The target is molybdopterin-guanine dinucleotide biosynthesis protein A from Sphingobacteriaceae, possibly a single domain of it: MIRGVVLCGGESKRMGRDKGLLPMVNKTWAQHAVDKLQSLNIPVLVSINKTQARNYHCFFSPEQLVIDQVASKGPLTGLLSTHLNYPDDNLLLLACDMTEMDEGTLQALKSSIIIFPGFDYYLFEQRDFMEPLCAIYTSRILKKLYHNLHNGGLSNFSLHKLIKQGNYKTLSIIDTKSFSNHNTATNKLNI

The starting design was a 63-residue minibinder: MSIEDRIDDAIISTYEEMMATLAELNEKVKGVDDELVKKINDALEILHQGQYKVLIRYARRNQ

A model of the two together, with the target as the first chain:
Amino acid sequence: MIRGVVLCGGESKRMGRDKGLLPMVNKTWAQHAVDKLQSLNIPVLVSINKTQARNYHCFFSPEQLVIDQVASKGPLTGLLSTHLNYPDDNLLLLACDMTEMDEGTLQALKSSIIIFPGFDYYLFEQRDFMEPLCAIYTSRILKKLYHNLHNGGLSNFSLHKLIKQGNYKTLSIIDTKSFSNHNTATNKLNI
Amino acid sequence: MSIEDRIDDAIISTYEEMMATLAELNEKVKGVDDELVKKINDALEILHQGQYKVLIRYARRNQ
């Protein structure tokens, strides 16, 4: 019922590089993210856009990939494209650039939907910030968002704003290092 | 597997069992005793945070 989604699509290129394909200790960033989510004993997919497919096939088999198939914006595109292929699954999203994310933090997130059922979203929050790119999106809310997208009812494509407008459960961050990435300057949620 | 890993694995499993038991109780009293549901959720929050600390410790040692 829970499926992992490594987010590599959209505008992931910085300085002419695809972040998901950057190397780190014998594997790409995307491959490390897949390994971390697989440690939760869940199936895992890598979300990419159409222009990334050739390069990602060098590292992933076709059945590991979900290519954008929804006319949306930002990370919501990958979530909804995955939802169309697996409409009954709750999706655990992880951005590939959170290279310090640990399996313990991910396991705590996975457990939260079992322990506290009935929310549309499950994510970490610290002070004024939430991390929508390490979060669970329920099949129920994805179905509503997809419906709203196609019937003109979706007023926003920002995951942060959609979550704030909805019914969400937060977990307090214990170790801010888990949410760091290699390319991020200091900000409120990172570092 | 080190002795620390075996101890942490046992702690994590014990937290999981306690939380599962309380979650079952929550389903039985939901809609019947809302004050008890609130107290059970407060307890689950504490247990979940406790397990999360051990999960991080285990992950960092084995990274």

The site on the target combined a helix running through G104, A108 and I115, the loop residue F116, and a strand carrying K169, L171 and S172. Neighboring loops supplied I174 and the acidic E100, D102 and D175. The binder lay against this surface mainly through its second helix. Nothing here was measured experimentally; all structures and binding effects are computational predictions.

## Variant 1: M19V

M19, on the binder's first helix, rested against target I115. Following M19V, the binder was predicted to bind far more weakly, and it could not be placed reliably on the target. Valine is shorter and less suited to helices, so it may have failed to reach I115. The start remained the working design.

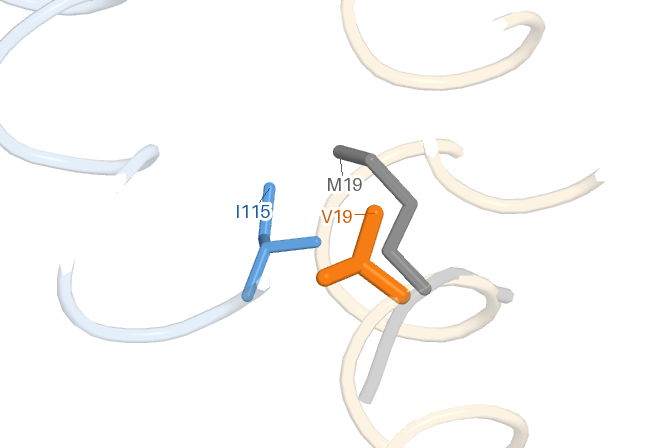
M19V overlaid on the earlier pose, with the old side chain in gray, the new one in orange and target I115 in blue. Dashes in these pictures mark polar contacts in a single prediction; the text counts only contacts that most of the models share.

## Variant 2: L44Y/Q49I

On the second helix, binder L44 lay against target I115 and F116, while Q49 grazed target S172 and I174. When evaluated, L44Y/Q49I had far weaker predicted binding than the working design and was dropped. No dependable pose emerged. Tyrosine may have been too bulky, but neither substitution was tested alone.

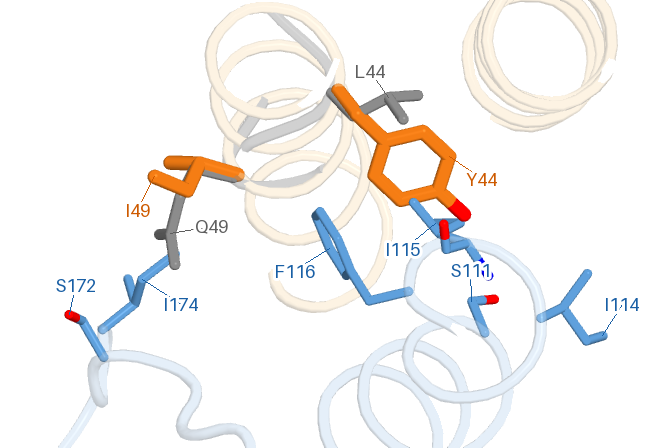
L44Y/Q49I overlaid on the earlier pose, near target I115, F116, S172 and I174.

## Variant 3: Y52M/R60N

Binder Y52 touched target T105, A108, F124 and I174. Binder R60 formed salt bridges with target D102 and D175 and hydrogen bonds with S178 and the E100 backbone. In a word, the prediction for Y52M/R60N was worse. M52 lost target T105, and N60 only brushed D175. Losing the charge pairing plausibly hurt, though methionine may have contributed. Neither was kept.

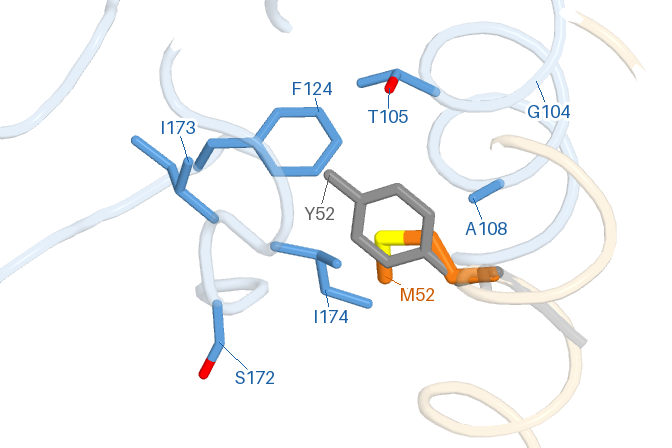
Y52M among target T105, A108, F124 and I174.

## Variant 4: L44S/L55R

Binder L44 covered target I115 and F116, and binder L55 met G104, Q107 and A108. With L44S/L55R, the complex was predicted to form far less readily, and the pair was discarded. S44 lost target I115, while R55 lost A108. Replacing leucines with polar residues probably left the target helix poorly covered.

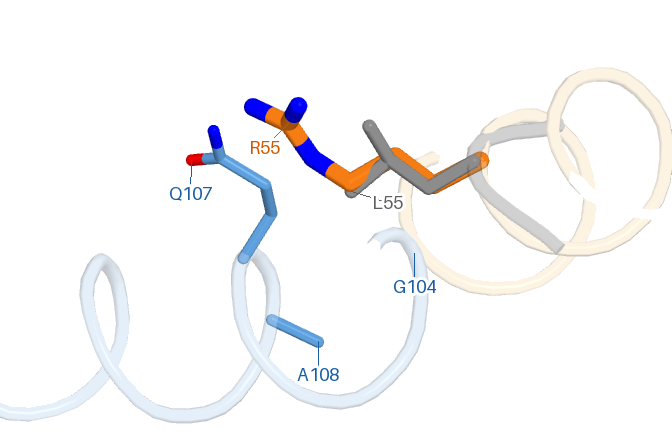
L55R beside target G104, Q107 and A108.

## Variant 5: E45V

Binder E45, on the second helix, made a salt bridge with target K169. Following E45V, predicted binding was far weaker, with no reliable placement. Valine cannot pair with lysine's charge, which likely explains the loss. E45 stayed.

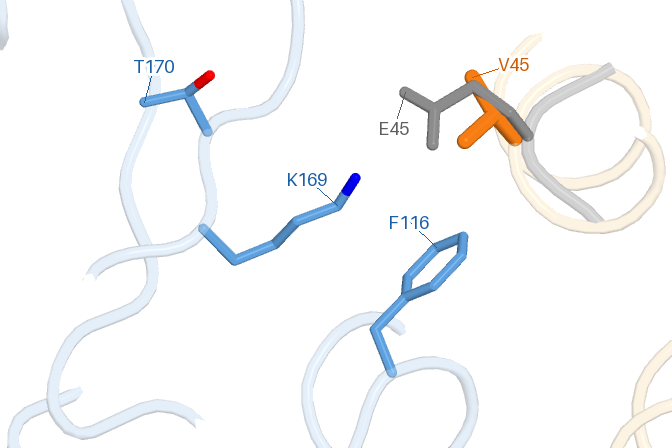
E45V overlaid on the earlier pose, near target F116, K169 and T170.

## Variant 6: L44F

This substitution changed only the binder leucine facing target I115 and F116. On evaluation, L44F was predicted to bind far more weakly than the working design, and its pose was uncertain. Hydrophobicity alone thus seemed insufficient, perhaps because a rigid ring did not fit. Leucine was retained.

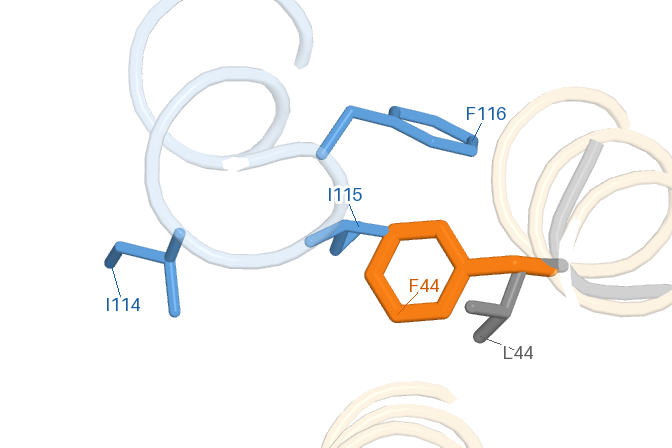
L44F overlaid on the earlier pose, beside target I114, I115 and F116.

## Variant 7: H48L/L55M

Binder H48 hydrogen-bonded to the backbone of target A108 and touched S112, I115 and L171; binder L55 met G104, Q107 and A108. The computed effect of H48L/L55M was, in a word, neutral. L48 lost the hydrogen bond and traded target I115 for F116, while M55 lost A108. New nonpolar contact may have offset those losses. The working design was unchanged.

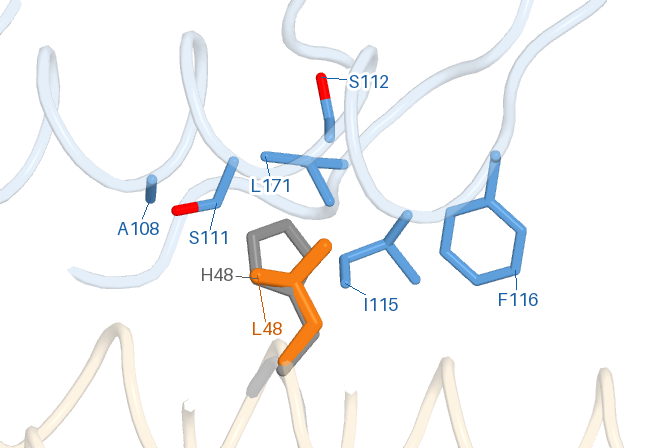
H48L among target A108, S112, I115, F116 and L171.

## Variant 8: K53I

Binder K53, on the second helix, leaned against target I174. With K53I, the modelled complex formed less readily, so lysine stayed. Isoleucine still touched I174, and the contacts do not explain the decline.

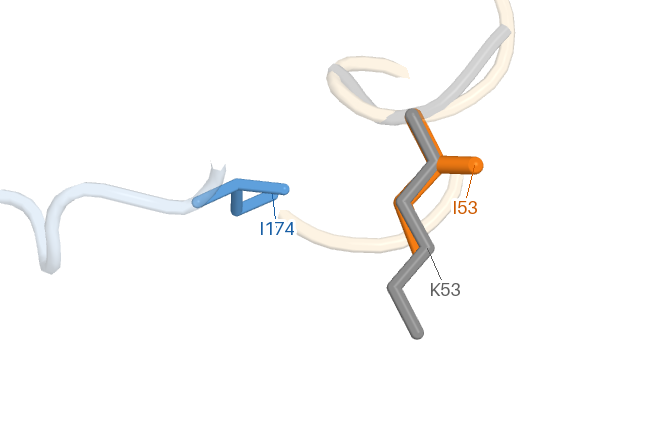
K53I next to target I174.

## Variant 9: N26R

N26, on the binder's first helix, had no lasting contact with the target. Following N26R, the binder was predicted to bind far more strongly. R26 hydrogen-bonded to the backbone of target I115. Elsewhere, binder H48 gained contact with target S111, and binder Q49 bonded to the S172 backbone. Arginine's length probably let it anchor the first helix across a gap that asparagine could not span. This became the working design.

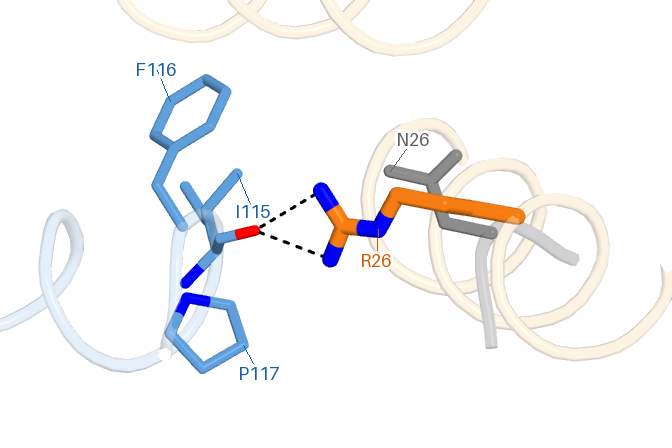
N26R near target I115, F116 and P117.

## Variant 10: N41H/L44M

On the second helix, binder N41 skimmed target F116, and L44 sat against I115 and F116. When evaluated, N41H/L44M showed weaker predicted binding than the working design and was set aside. H41 met target F116 and K169, and M44 kept leucine's partners, but binder H48 lost target S111 and Q49 lost I174. Despite some added contacts, the helix may have seated less well.

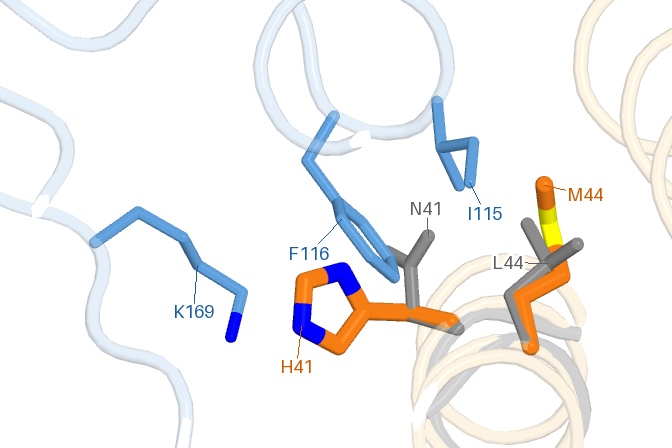
N41H/L44M with target I115, F116 and K169.

## Variant 11: Y52F/K53H

Binder Y52 nestled among target T105, A108, F124 and I174, while K53 now only grazed I174. One word summed up the prediction for Y52F/K53H: worse. The new residues kept those contacts, but binder Q49 lost its hold on target S172 and I174. Given K53I, removing the lysine may have contributed, though the missing hydroxyl could also matter. Neither was carried forward.

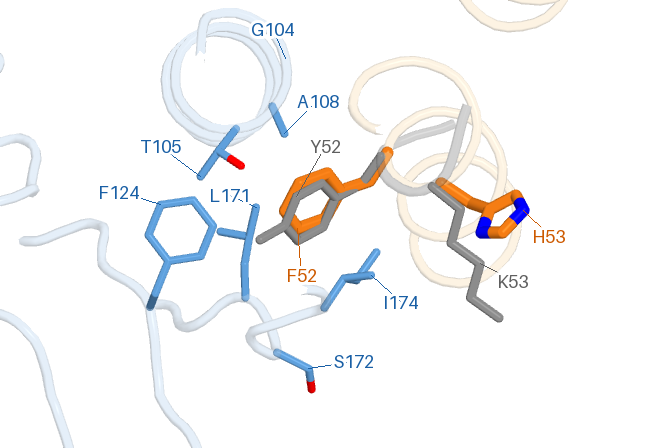
Y52F/K53H near target T105, A108, F124 and I174.

## Variant 12: R60Q

Near the binder's C terminus, R60 paired with target D102 and D175 and bonded to S178, though it lay close to the positive K177. With R60Q, the complex was expected to form less readily. Glutamine offered only a hydrogen bond to target D175, suggesting that this acidic patch favored a positive charge. R60 stayed.

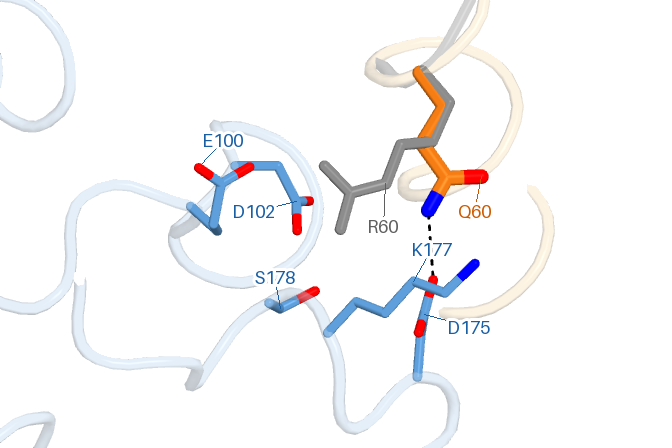
R60Q among target D102, D175, K177 and S178.

## Variant 13: I56V

Binder I56, on the second helix, pressed against target I174. Following I56V, predicted binding was stronger. Valine sat lightly near target D102, G104, T105 and D175, and binder Q49 shifted its contact from I174 to S172. A smaller side chain may have let the helix settle, although the contacts give no clear explanation. I56V joined N26R in the working design.

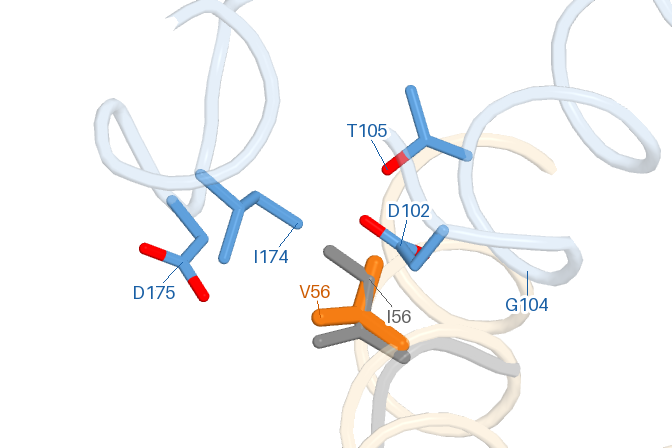
I56V with target D102, G104, T105, I174 and D175.

## Variant 14: E45M

Binder E45 now touched target F116 as well as pairing with K169. On evaluation, E45M was predicted to bind far more weakly than the working design and was rejected. Methionine kept the F116 contact but lost the salt bridge. Together with E45V, this pointed to charge as the important property here.

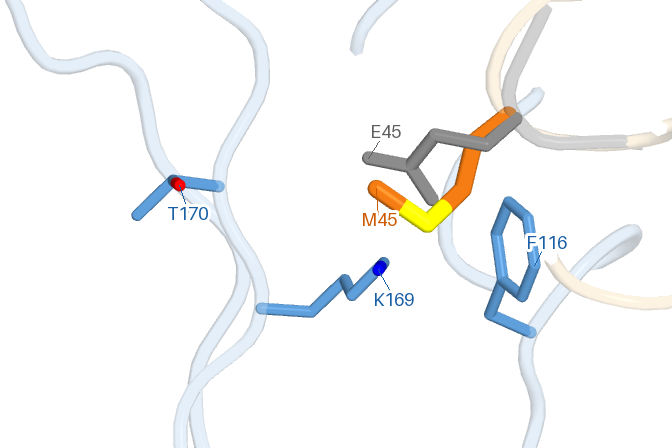
E45M beside target F116, K169 and T170.

## Variant 15: Q49H/R60N

Binder Q49 bonded to the backbone of target S172, while R60 engaged target E100, D102, D175 and S178. In a word, Q49H/R60N was computed to be worse, and it was not kept. H49 exchanged its bond for contact with target I174, and N60 scarcely reached D175. As with R60Q, lost salt bridges were a likely cause, though histidine's share is unknown.

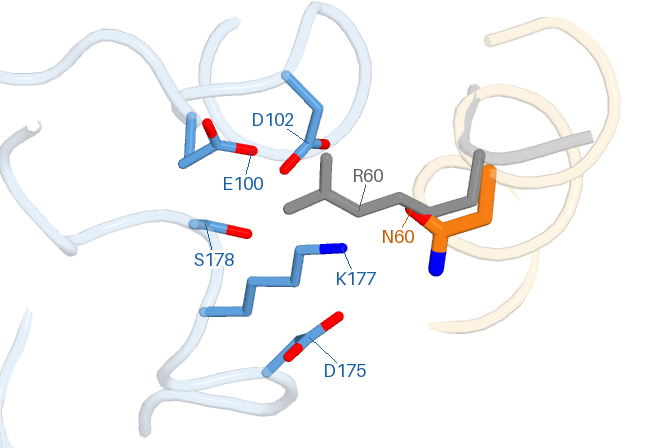
R60N near target E100, D102, D175 and S178.

## Variant 16: A23I/Y52S

A23, on the binder's first helix, made no persistent target contact. Binder Y52 touched target T105, A108, F124 and I174, and now bonded to the I174 backbone. With A23I/Y52S, the complex was predicted to form more readily, and both were kept. I23 reached target I115, while S52 touched only I174. Binder H48 gained target A108 and F116 but lost S111, and binder Q49 let go of S172. Extra hydrophobic contact may have outweighed the lost ring, or serine may have let the helix reseat; neither substitution can be credited alone.

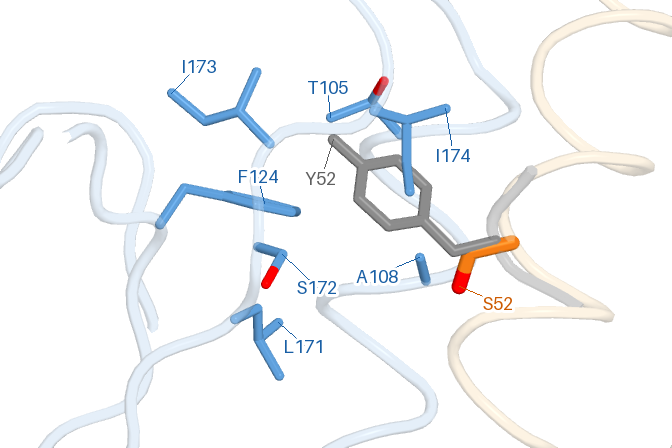
Y52S among target T105, A108, F124 and I174.

## The resulting design

The best design overall carried A23I/N26R/Y52S/I56V, with a confidently modelled interface and far stronger predicted binding than the start: MSIEDRIDDAIISTYEEMMATLIELREKVKGVDDELVKKINDALEILHQGQSKVLVRYARRNQ

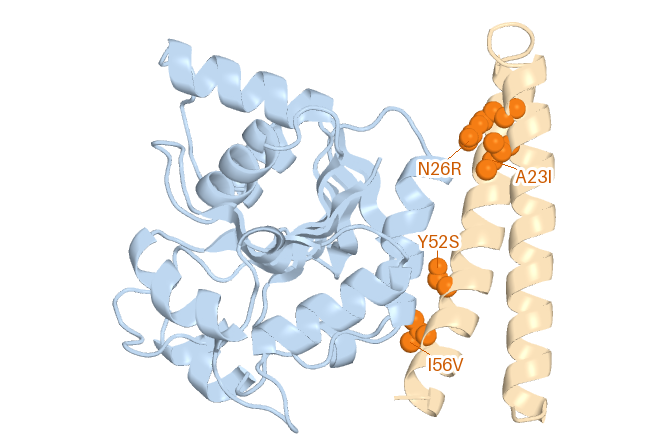
The final complex, with the target in pale blue, the binder in pale orange and the side chains of A23I/N26R/Y52S/I56V as orange spheres.

The predictions favor a binder that covers target I115 and F116 with nonaromatic hydrophobic side chains, here M19, L44 and probably I23, while R26 reaches the I115 backbone. They also favor complementary charges along the second helix, with E45 facing target K169 and R60 facing D102 and D175. Between these anchors, binder position 56 did better with valine than isoleucine, position 53 did best with lysine, and position 52 accepted serine alongside I23. Positions 48 and 55 tolerated a joint change to leucine and methionine. The predictions argue against valine at 19, aromatic residues at 44, making 44 and 55 polar together, and removing the charge at 45 or 60.